# Mutating a minibinder against PTS sugar transporter subunit IIB

The target is PTS sugar transporter subunit IIB from Amedibacillus dolichus.

Target sequence: MINILLVCSAGMSTSMLMRKMQNEASARGVEAHIWAVGGVNAREAVDAADVVLLGPQIRFQKSSIEDMAKGKPVAVIDMESYGCMNGAKVLDFAIELYNNVAH

Starting minibinder sequence: SGDDDDDDDEELRKLLRVVRKLARRARRSGDDGGAIDKVIDLYLDALWVAAERGNTRILREAADDLRDIGDLLSPERREIYRYIMRRQ

Computed backbone of the complex, before any changes:
Amino acid sequence: MINILLVCSAGMSTSMLMRKMQNEASARGVEAHIWAVGGVNAREAVDAADVVLLGPQIRFQKSSIEDMAKGKPVAVIDMESYGCMNGAKVLDFAIELYNNVAH
Amino acid sequence: SGDDDDDDDEELRKLLRVVRKLARRARRSGDDGGAIDKVIDLYLDALWVAAERGNTRILREAADDLRDIGDLLSPERREIYRYIMRRQ
């Protein structure tokens, strides 16, 4: 089970992406818990995450979110994948980040 | 513009109302560097959602608001804005 947190400014655009990613994980049989919050709720949400992905509109908050995440991977989703709501590509990205972390 | 669209559009309109209020407060207090940037990032979220849903009315409203503060957009934020609008 991979816990994937999505963060954007208000949590609305990442909620749309979240659904696309959930559909893709289900179609592949990948065990993932995927959810979305706005930036103001990130502090409380990061503790449950294995991987934190940021919408491009909040990229300037990356270092603050990294501080909250205490060593968990935090990365900004590329603009093409985010703008197209490419759930498959973003899910691949999250799994890659998860797998690259020493267990 | 179905019943599902009405619920989603209502949340998006709520967001836009809040962001406009925050923008007014940030301009009155003299930009402290953080408040205006957060407002811009909220506008970009609203813009992205409106574009994805095809809500051209809200898209135009958010874009007009961002144009009014366009000199305050960093190059990176301006690139995000251009990307969203290019798809329209």
């Amino acid at each position: 089970m991979i816990n994937i947190l999505l963060v954007c400014s208000a949590g609305m655009s990442t909620s749309m992406l979240m659904r696309k990613m959930q559909n893709e994980a289900s179609a592949r049989g990948v065990e993932a818990h995927i959810w979305a919050v706005g930036g103001v709720n990130a502090r409380e949400a990061v503790d449950a995450a294995d991987v934190v992905l940021l919408g491009p509109q909040i990229r300037f908050q990356k270092s603050s979110i990294e501080d909250m995440a205490k060593g968990k991977p935090v990365a900004v989703i590329d603009m093409e994948s985010y703008g197209c709501m490419n759930g498959a590509k973003v899910l691949d990205f999250a799994i890659e980040l998860y797998n690259n972390v020493a267990h | 513009s179905g019943d599902d669209d009405d619920d989603d559009d209502e949340e998006l309109r709520k967001l836009l109302r809040v962001v406009r209020k925050l923008a007014r407060r940030a301009r009155r207090s003299g930009d402290d560097g953080g408040a205006i940037d957060k407002v811009i990032d909220l506008y970009l979220d609203a813009l992205w959602v409106a574009a994805e849903r095809g809500n051209t009315r809200i898209l135009r409203e958010a874009a007009d608001d961002l144009r009014d503060i366009g000199d305050l957009l960093s190059p990176e934020r301006r690139e995000i804005y251009r990307y969203i609008m290019r798809r329209q």

All structures and outcomes here are predicted by a model, and none has been checked by experiment.

## Trial 1: leucine in place of Asp41, tryptophan in place of Tyr83

What do these more hydrophobic side chains do in the binder's second and fourth helices?

They are expected to reduce affinity. Neither the starting design nor the variant docks reliably, so contacts cannot explain why. The start remains the working design.

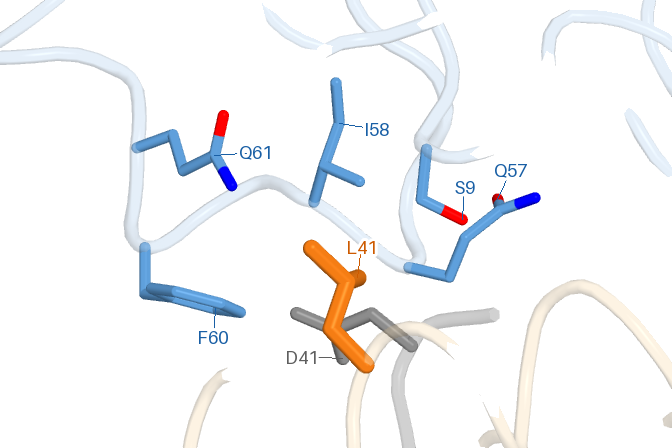
Leucine in place of binder Asp41 near target Ser9, Gln57 and Phe60, with the old side chain gray, the new one orange and target residues blue. In every panel, a dashed line is a polar contact in that particular model; the discussion ignores those that don't recur across predictions.

## Trial 2: methionine in place of Glu11, tyrosine in place of Leu15, arginine in place of Glu52

How does the binder fare with these mutations in its first two helices?

Affinity is expected to fall. There is still no dependable binding position to interpret, and the mutations are dropped.

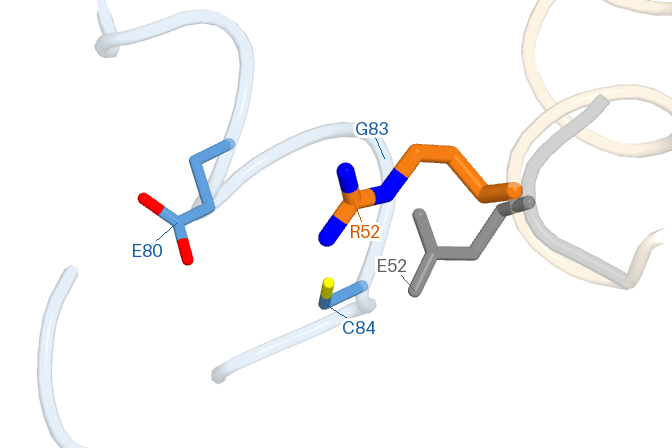
Arginine in place of binder Glu52, the two binders overlaid, with target Glu80, Gly83 and Cys84.

## Trial 3: arginine in place of Glu11, methionine in place of Glu52

What if the same two binder glutamates take these side chains instead?

The pair is expected to enhance affinity, and both enter the working design. A defined complex appears, with Met52 against target Ser13, Met16 and Met85, while Arg11 only grazes target Met12. That methionine-rich patch plausibly prefers an uncharged neighbor, though neither mutation is tested alone.

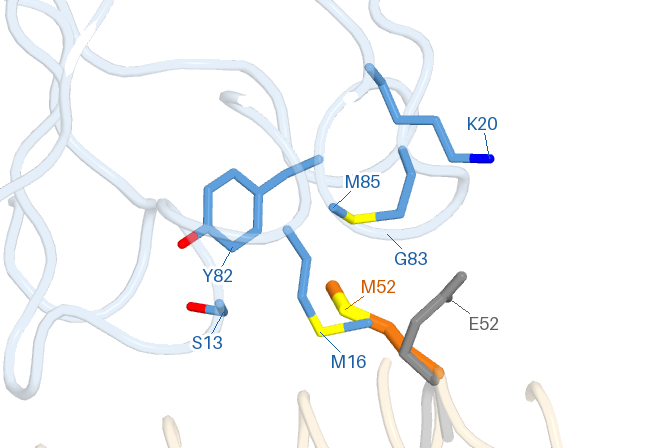
Methionine in place of binder Glu52, with target Ser13, Met16 and Met85.

## Trial 4: phenylalanine in place of Ala51, histidine in place of Arg77

What comes of putting rings into the binder's second and fourth helices?

Together they are expected to enhance affinity, and both are kept. Ala51 has no lasting contact, whereas Phe51 rests on target Gly83, whose lack of a side chain may leave room for a ring. His77 gives up the arginine's contact with target Phe60. Binder Asp41 also reaches target Ser9, and binder Asp45 engages target Met12, so the gain may be spread out.

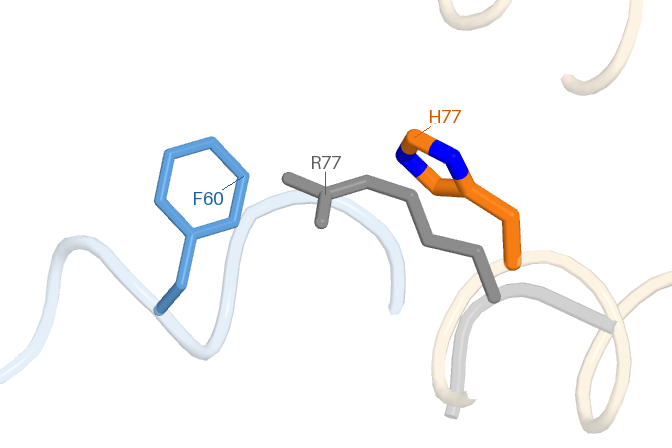
Histidine in place of binder Arg77, with target Phe60.

## Trial 5: glutamine in place of Trp48, serine in place of Ile80

How do smaller, polar residues serve at these positions in binder helices 2 and 4?

They are expected to reduce affinity sharply. In the working design, Trp48 lies against target Ser13, Pro56, Met79, Tyr82 and Gly83 and hydrogen-bonds to Gln57. Binder Ile80 covers target Pro56, Gln57 and Met79. The rejected variant has no reliable placement, probably because this shared hydrophobic core is stripped away.

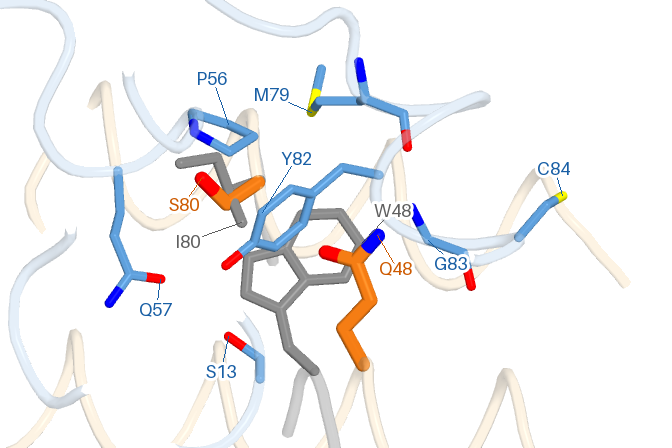
Glutamine and serine in place of binder Trp48 and Ile80, overlaid on the earlier complex with target Pro56, Gln57, Met79 and Tyr82.

## Trial 6: phenylalanine in place of Glu79, threonine in place of Ile80

What happens when these neighbors in the binder's fourth helix change together?

A large drop in affinity is expected, and the pair is discarded. Glu79 normally forms a salt bridge with target Arg59 and touches target Met79. Phenylalanine cannot pair with that charge, and threonine offers less nonpolar surface than isoleucine. Either could explain why docking becomes uncertain.

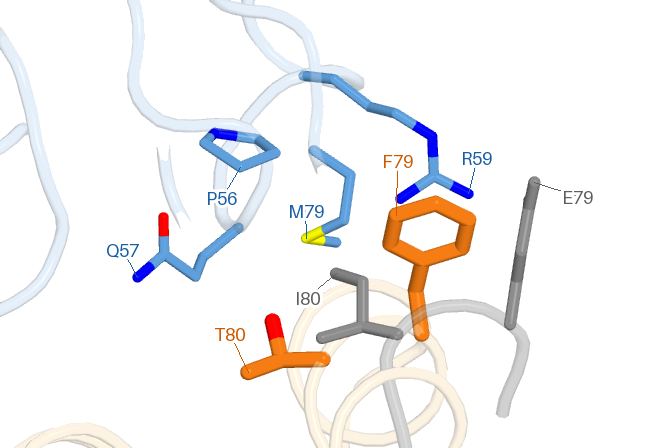
Phenylalanine and threonine in place of binder Glu79 and Ile80, with target Pro56, Gln57, Arg59 and Met79.

## Trial 7: glutamine in place of Asp45

What does a longer, neutral side chain do here in the binder's second helix?

This mutation alone is expected to reduce affinity greatly. Asp45 sits against target Ala10 and Met12, hydrogen-bonding to the backbone of Met12 and Ser13 and to the Ser13 side chain. These residues lie at the start of a target helix, where exposed backbone NH groups typically welcome a negative charge. Losing that charge may be why the variant finds no settled position. Asp45 stays.

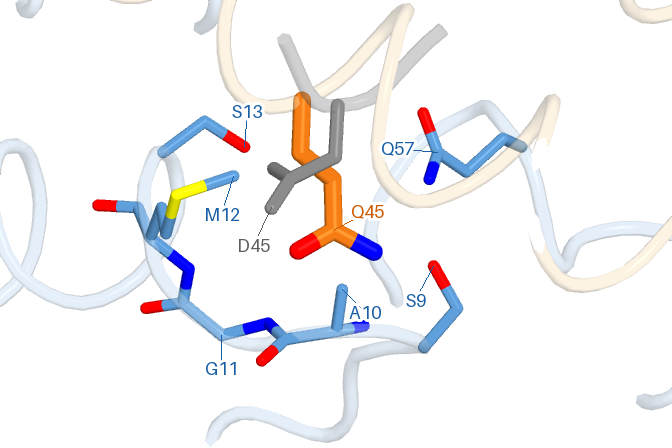
Glutamine in place of binder Asp45, overlaid on the earlier complex with target Ala10, Met12 and Ser13.

## Trial 8: histidine in place of Asp41, leucine in place of Asp45, phenylalanine in place of Val49

How does a bulkier face on the binder's second helix perform?

It is expected to reduce affinity steeply and is not adopted. In the working design, Asp41 touches target Ser9 and makes a backbone-mediated hydrogen bond with Gln57, while Val49 nestles against target Met12, Ser13 and Met16. The variant cannot be placed with confidence. Leucine's inability to make Asp45's side-chain hydrogen bonds is a likely cause, and crowding may add to it.

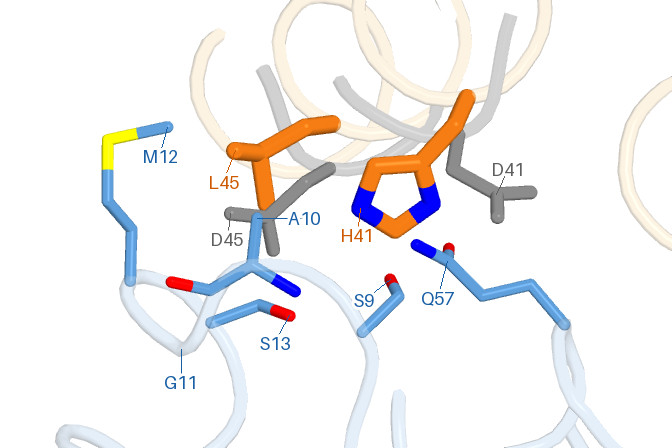
Histidine and leucine in place of binder Asp41 and Asp45, overlaid on the earlier complex with target Ser9, Met12, Ser13 and Gln57.

## Trial 9: glutamate in place of Asp45, arginine in place of Glu79

What follows from lengthening one binder acid and reversing the charge of another?

The combination is expected to reduce affinity, so it is set aside. Glu45 preserves the hydrogen bonds to target Met12 and Ser13, supporting the idea that charge matters there. Arg79 still touches target Met79 but puts a positive charge beside target Arg59, where the salt bridge was. Binder Asp41 also leaves target Ser9, and binder Trp48 loses its bond to target Gln57. Repulsion, the longer acid or both may be responsible.

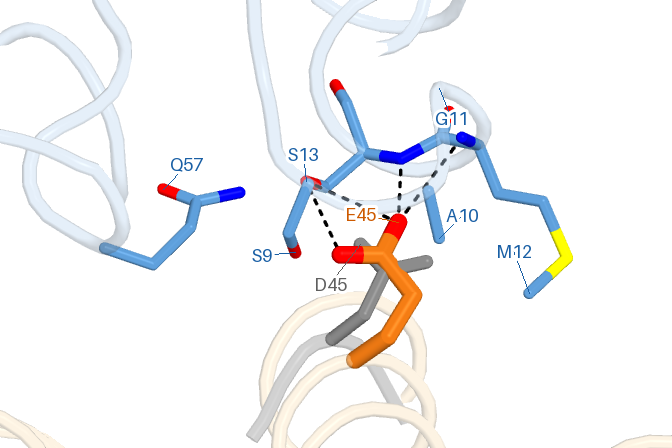
Glutamate in place of binder Asp45, with target Ala10, Met12 and Ser13.

## Trial 10: threonine in place of Val49, methionine in place of Glu79

What if binder helix 2 gains a hydroxyl while helix 4 loses a charge?

Affinity is expected to fall markedly, and both mutations are rejected. No trustworthy complex emerges. Threonine would bring a polar group to valine's spot beside target Met12 and Met16, and methionine cannot form the salt bridge with target Arg59. The two effects cannot be separated.

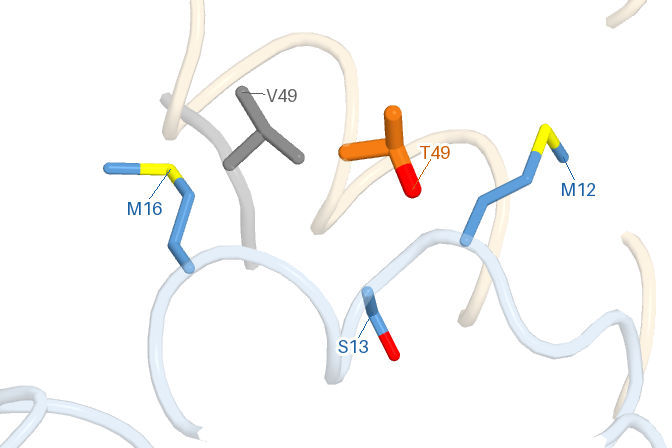
Threonine in place of binder Val49, with target Met12, Ser13 and Met16.

## Trial 11: serine in place of Glu76

Does a small polar residue suit this position in the binder's fourth helix?

It is expected to reduce affinity. Glu76 has no persistent contact, whereas Ser76 hydrogen-bonds to the backbone of target Gln57 and touches Phe60. However, binder Asp45 loses its packing against target Met12, Trp48 its bond to target Gln57, and Ile80 its contact with target Pro56. The local gain seems to cost more at the core, and Glu76 stays.

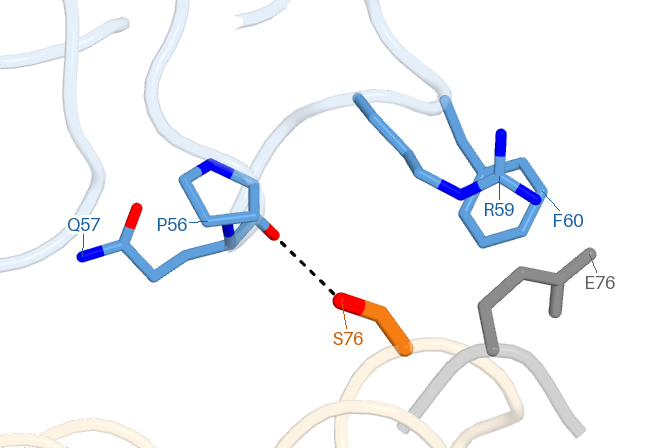
Serine in place of binder Glu76, with target Gln57 and Phe60.

## Trial 12: glutamate in place of Met52, leucine in place of Ile80

What results from restoring the binder's original acid at 52 and reshaping residue 80?

The pair is expected to reduce affinity substantially and is dropped. In the working design, Met52 spans target Ser13, Met16, Tyr82, Gly83 and Met85, but the variant has no clear docking position. A charge on that largely nonpolar patch is probably costly. Leucine may also fit against target Pro56 and Met79 less well than isoleucine.

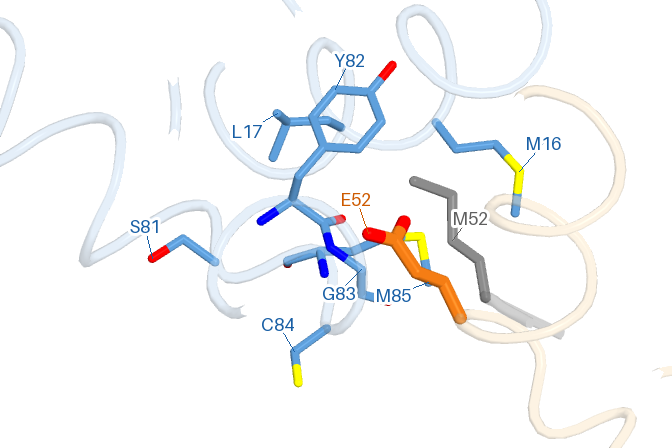
Glutamate in place of binder Met52, overlaid on the earlier complex with target Met16, Tyr82, Gly83 and Met85.

## Trial 13: asparagine in place of Met52

How does a neutral polar residue do at that same binder position?

Affinity is expected to stay about the same, and Met52 is retained. Asn52 gives up much of the packing but still touches target Met85 and hydrogen-bonds to the backbone of Gly83 and Cys84. Those bonds apparently compensate, suggesting that this site accepts polarity more readily than charge.

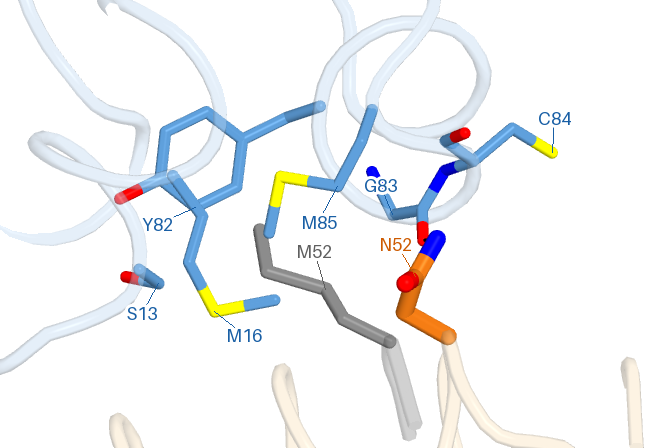
Asparagine in place of binder Met52, with target Gly83, Cys84 and Met85.

## Trial 14: tryptophan in place of Tyr83

What does a larger aromatic ring do on its own in the binder's fourth helix?

It is expected to enhance affinity greatly and joins the working design. Tyr83 touches target Met79, while Trp83 extends to target Glu80 as well, probably thanks to its broader surface. In the first helix, binder Asp8 gains a salt bridge with target Arg19, and Arg11 settles against target Met12 despite nearing Arg19's positive charge. This mutation was part of the unfavorable pair in trial 1, so its value may depend on an established interface.

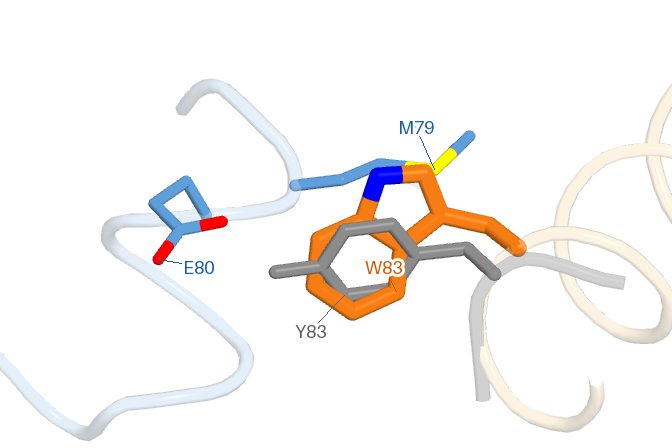
Tryptophan in place of binder Tyr83, with target Met79 and Glu80.

## Trial 15: leucine in place of Asp41, aspartate in place of Glu76, asparagine in place of Arg87

How do these mutations in binder helices 2 and 4 play out together?

They are expected to enhance affinity, and all are carried forward. Leu41 keeps the contact with target Ser9 and trades the hydrogen bond with Gln57 for packing against it. Glu76 has by now acquired a salt bridge to target Arg59 and a bond to the Phe60 backbone, but the shorter Asp76 only brushes those residues. Binder His77 now lies against target Gln57 and hydrogen-bonds to its backbone. Position 87 makes no regular contact either way. A closer fit around Gln57 may outweigh the losses, though no single mutation can be credited.

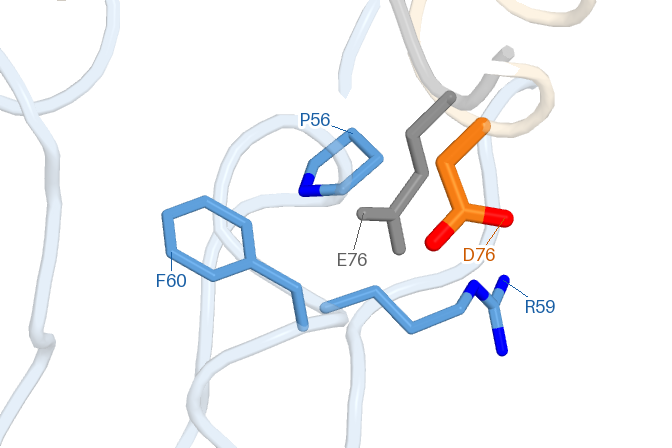
Aspartate in place of binder Glu76, with target Arg59 and Phe60.

## Trial 16: lysine in place of Arg86

Does exchanging one positive residue for another in the binder's fourth helix matter?

It is expected to leave affinity essentially unchanged, and Arg86 stays. Neither side chain holds a contact with the target, which fits the lack of effect.

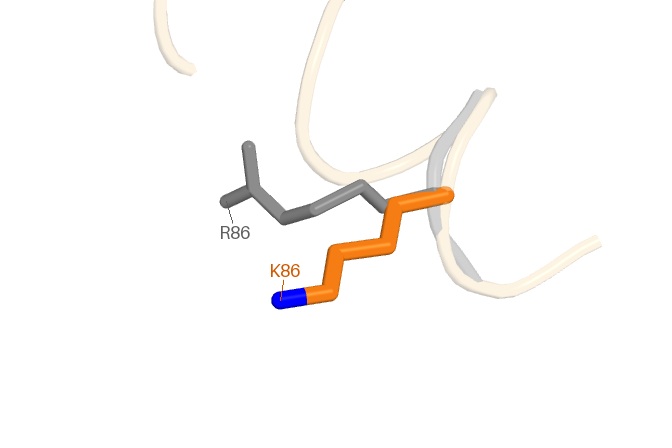
Lysine in place of binder Arg86, with no target residue close enough to draw.

## Trial 17: glutamine in place of Arg11, serine in place of Leu41, threonine in place of Asp76

What do neutral polar residues bring to binder helices 1, 2 and 4?

The set is expected to reduce affinity and is not kept. Gln11 removes the like charge near target Arg19 but only skims Met12. Ser41 hydrogen-bonds to target Ser9 and touches Gln57 and Phe60, and Thr76 meets target Arg59. Binder Asp37 gains contact with target Phe60, as does binder Leu42 with target Ser9 and Ala10. Meanwhile, binder Met52 leaves target Gly83 and binder Arg53 leaves target Met16. Those losses may outweigh the gains, but the contacts do not settle it.

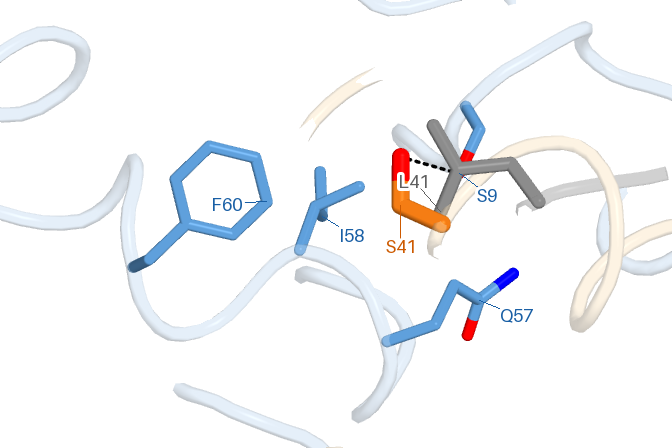
Serine in place of binder Leu41, with target Ser9, Gln57 and Phe60.

## The resulting design

The best design is the one from trial 15, carrying Arg11, Leu41, Phe51, Met52, Asp76, His77, Trp83 and Asn87. Its interface is confidently modelled, and its predicted affinity is far above that of the start.

Final sequence: SGDDDDDDDERLRKLLRVVRKLARRARRSGDDGGAIDKVILLYLDALWVAFMRGNTRILREAADDLRDIGDLLSPDHREIYRWIMRNQ

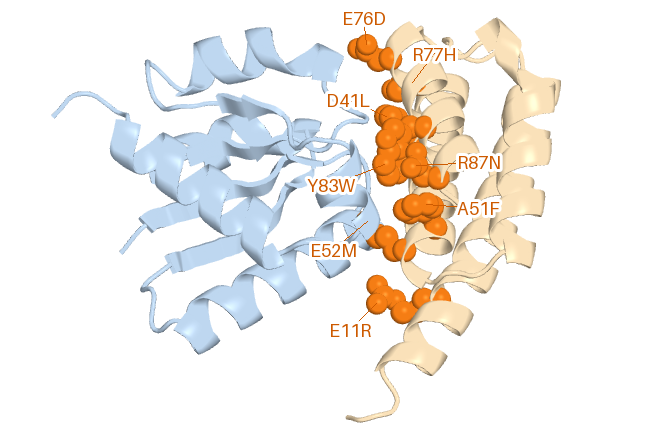
The whole final complex, with the target pale blue, the binder pale orange and side chains that differ from the start as orange spheres.

## What this target wants from a binder

The predictions favor an acid at binder position 45, with aspartate the best supported, facing the backbone of target Met12 and Ser13. Beside it they favor a hydrophobic core, with Trp48 and Ile80 over target Pro56 and Met79, and Val49 against target Met12 and Met16. Position 52 appears to need an uncharged side chain near target Met85, either methionine for packing or asparagine for hydrogen bonds. Tryptophan at 83, over target Met79 and Glu80, gives the clearest gain from a single mutation.

Phe51 on target Gly83, and Leu41 and His77 around target Gln57, belong to favorable combinations but are never tested alone. Glu79 seems worth keeping: every variant replacing it fares worse, though each has another mutation and its salt bridge is absent from the final model.

The predictions argue against neutralizing position 45, making the core polar, charging position 52, or putting a positive residue at 79 near target Arg59. They also disfavor new contacts at the edge that come at the expense of central ones.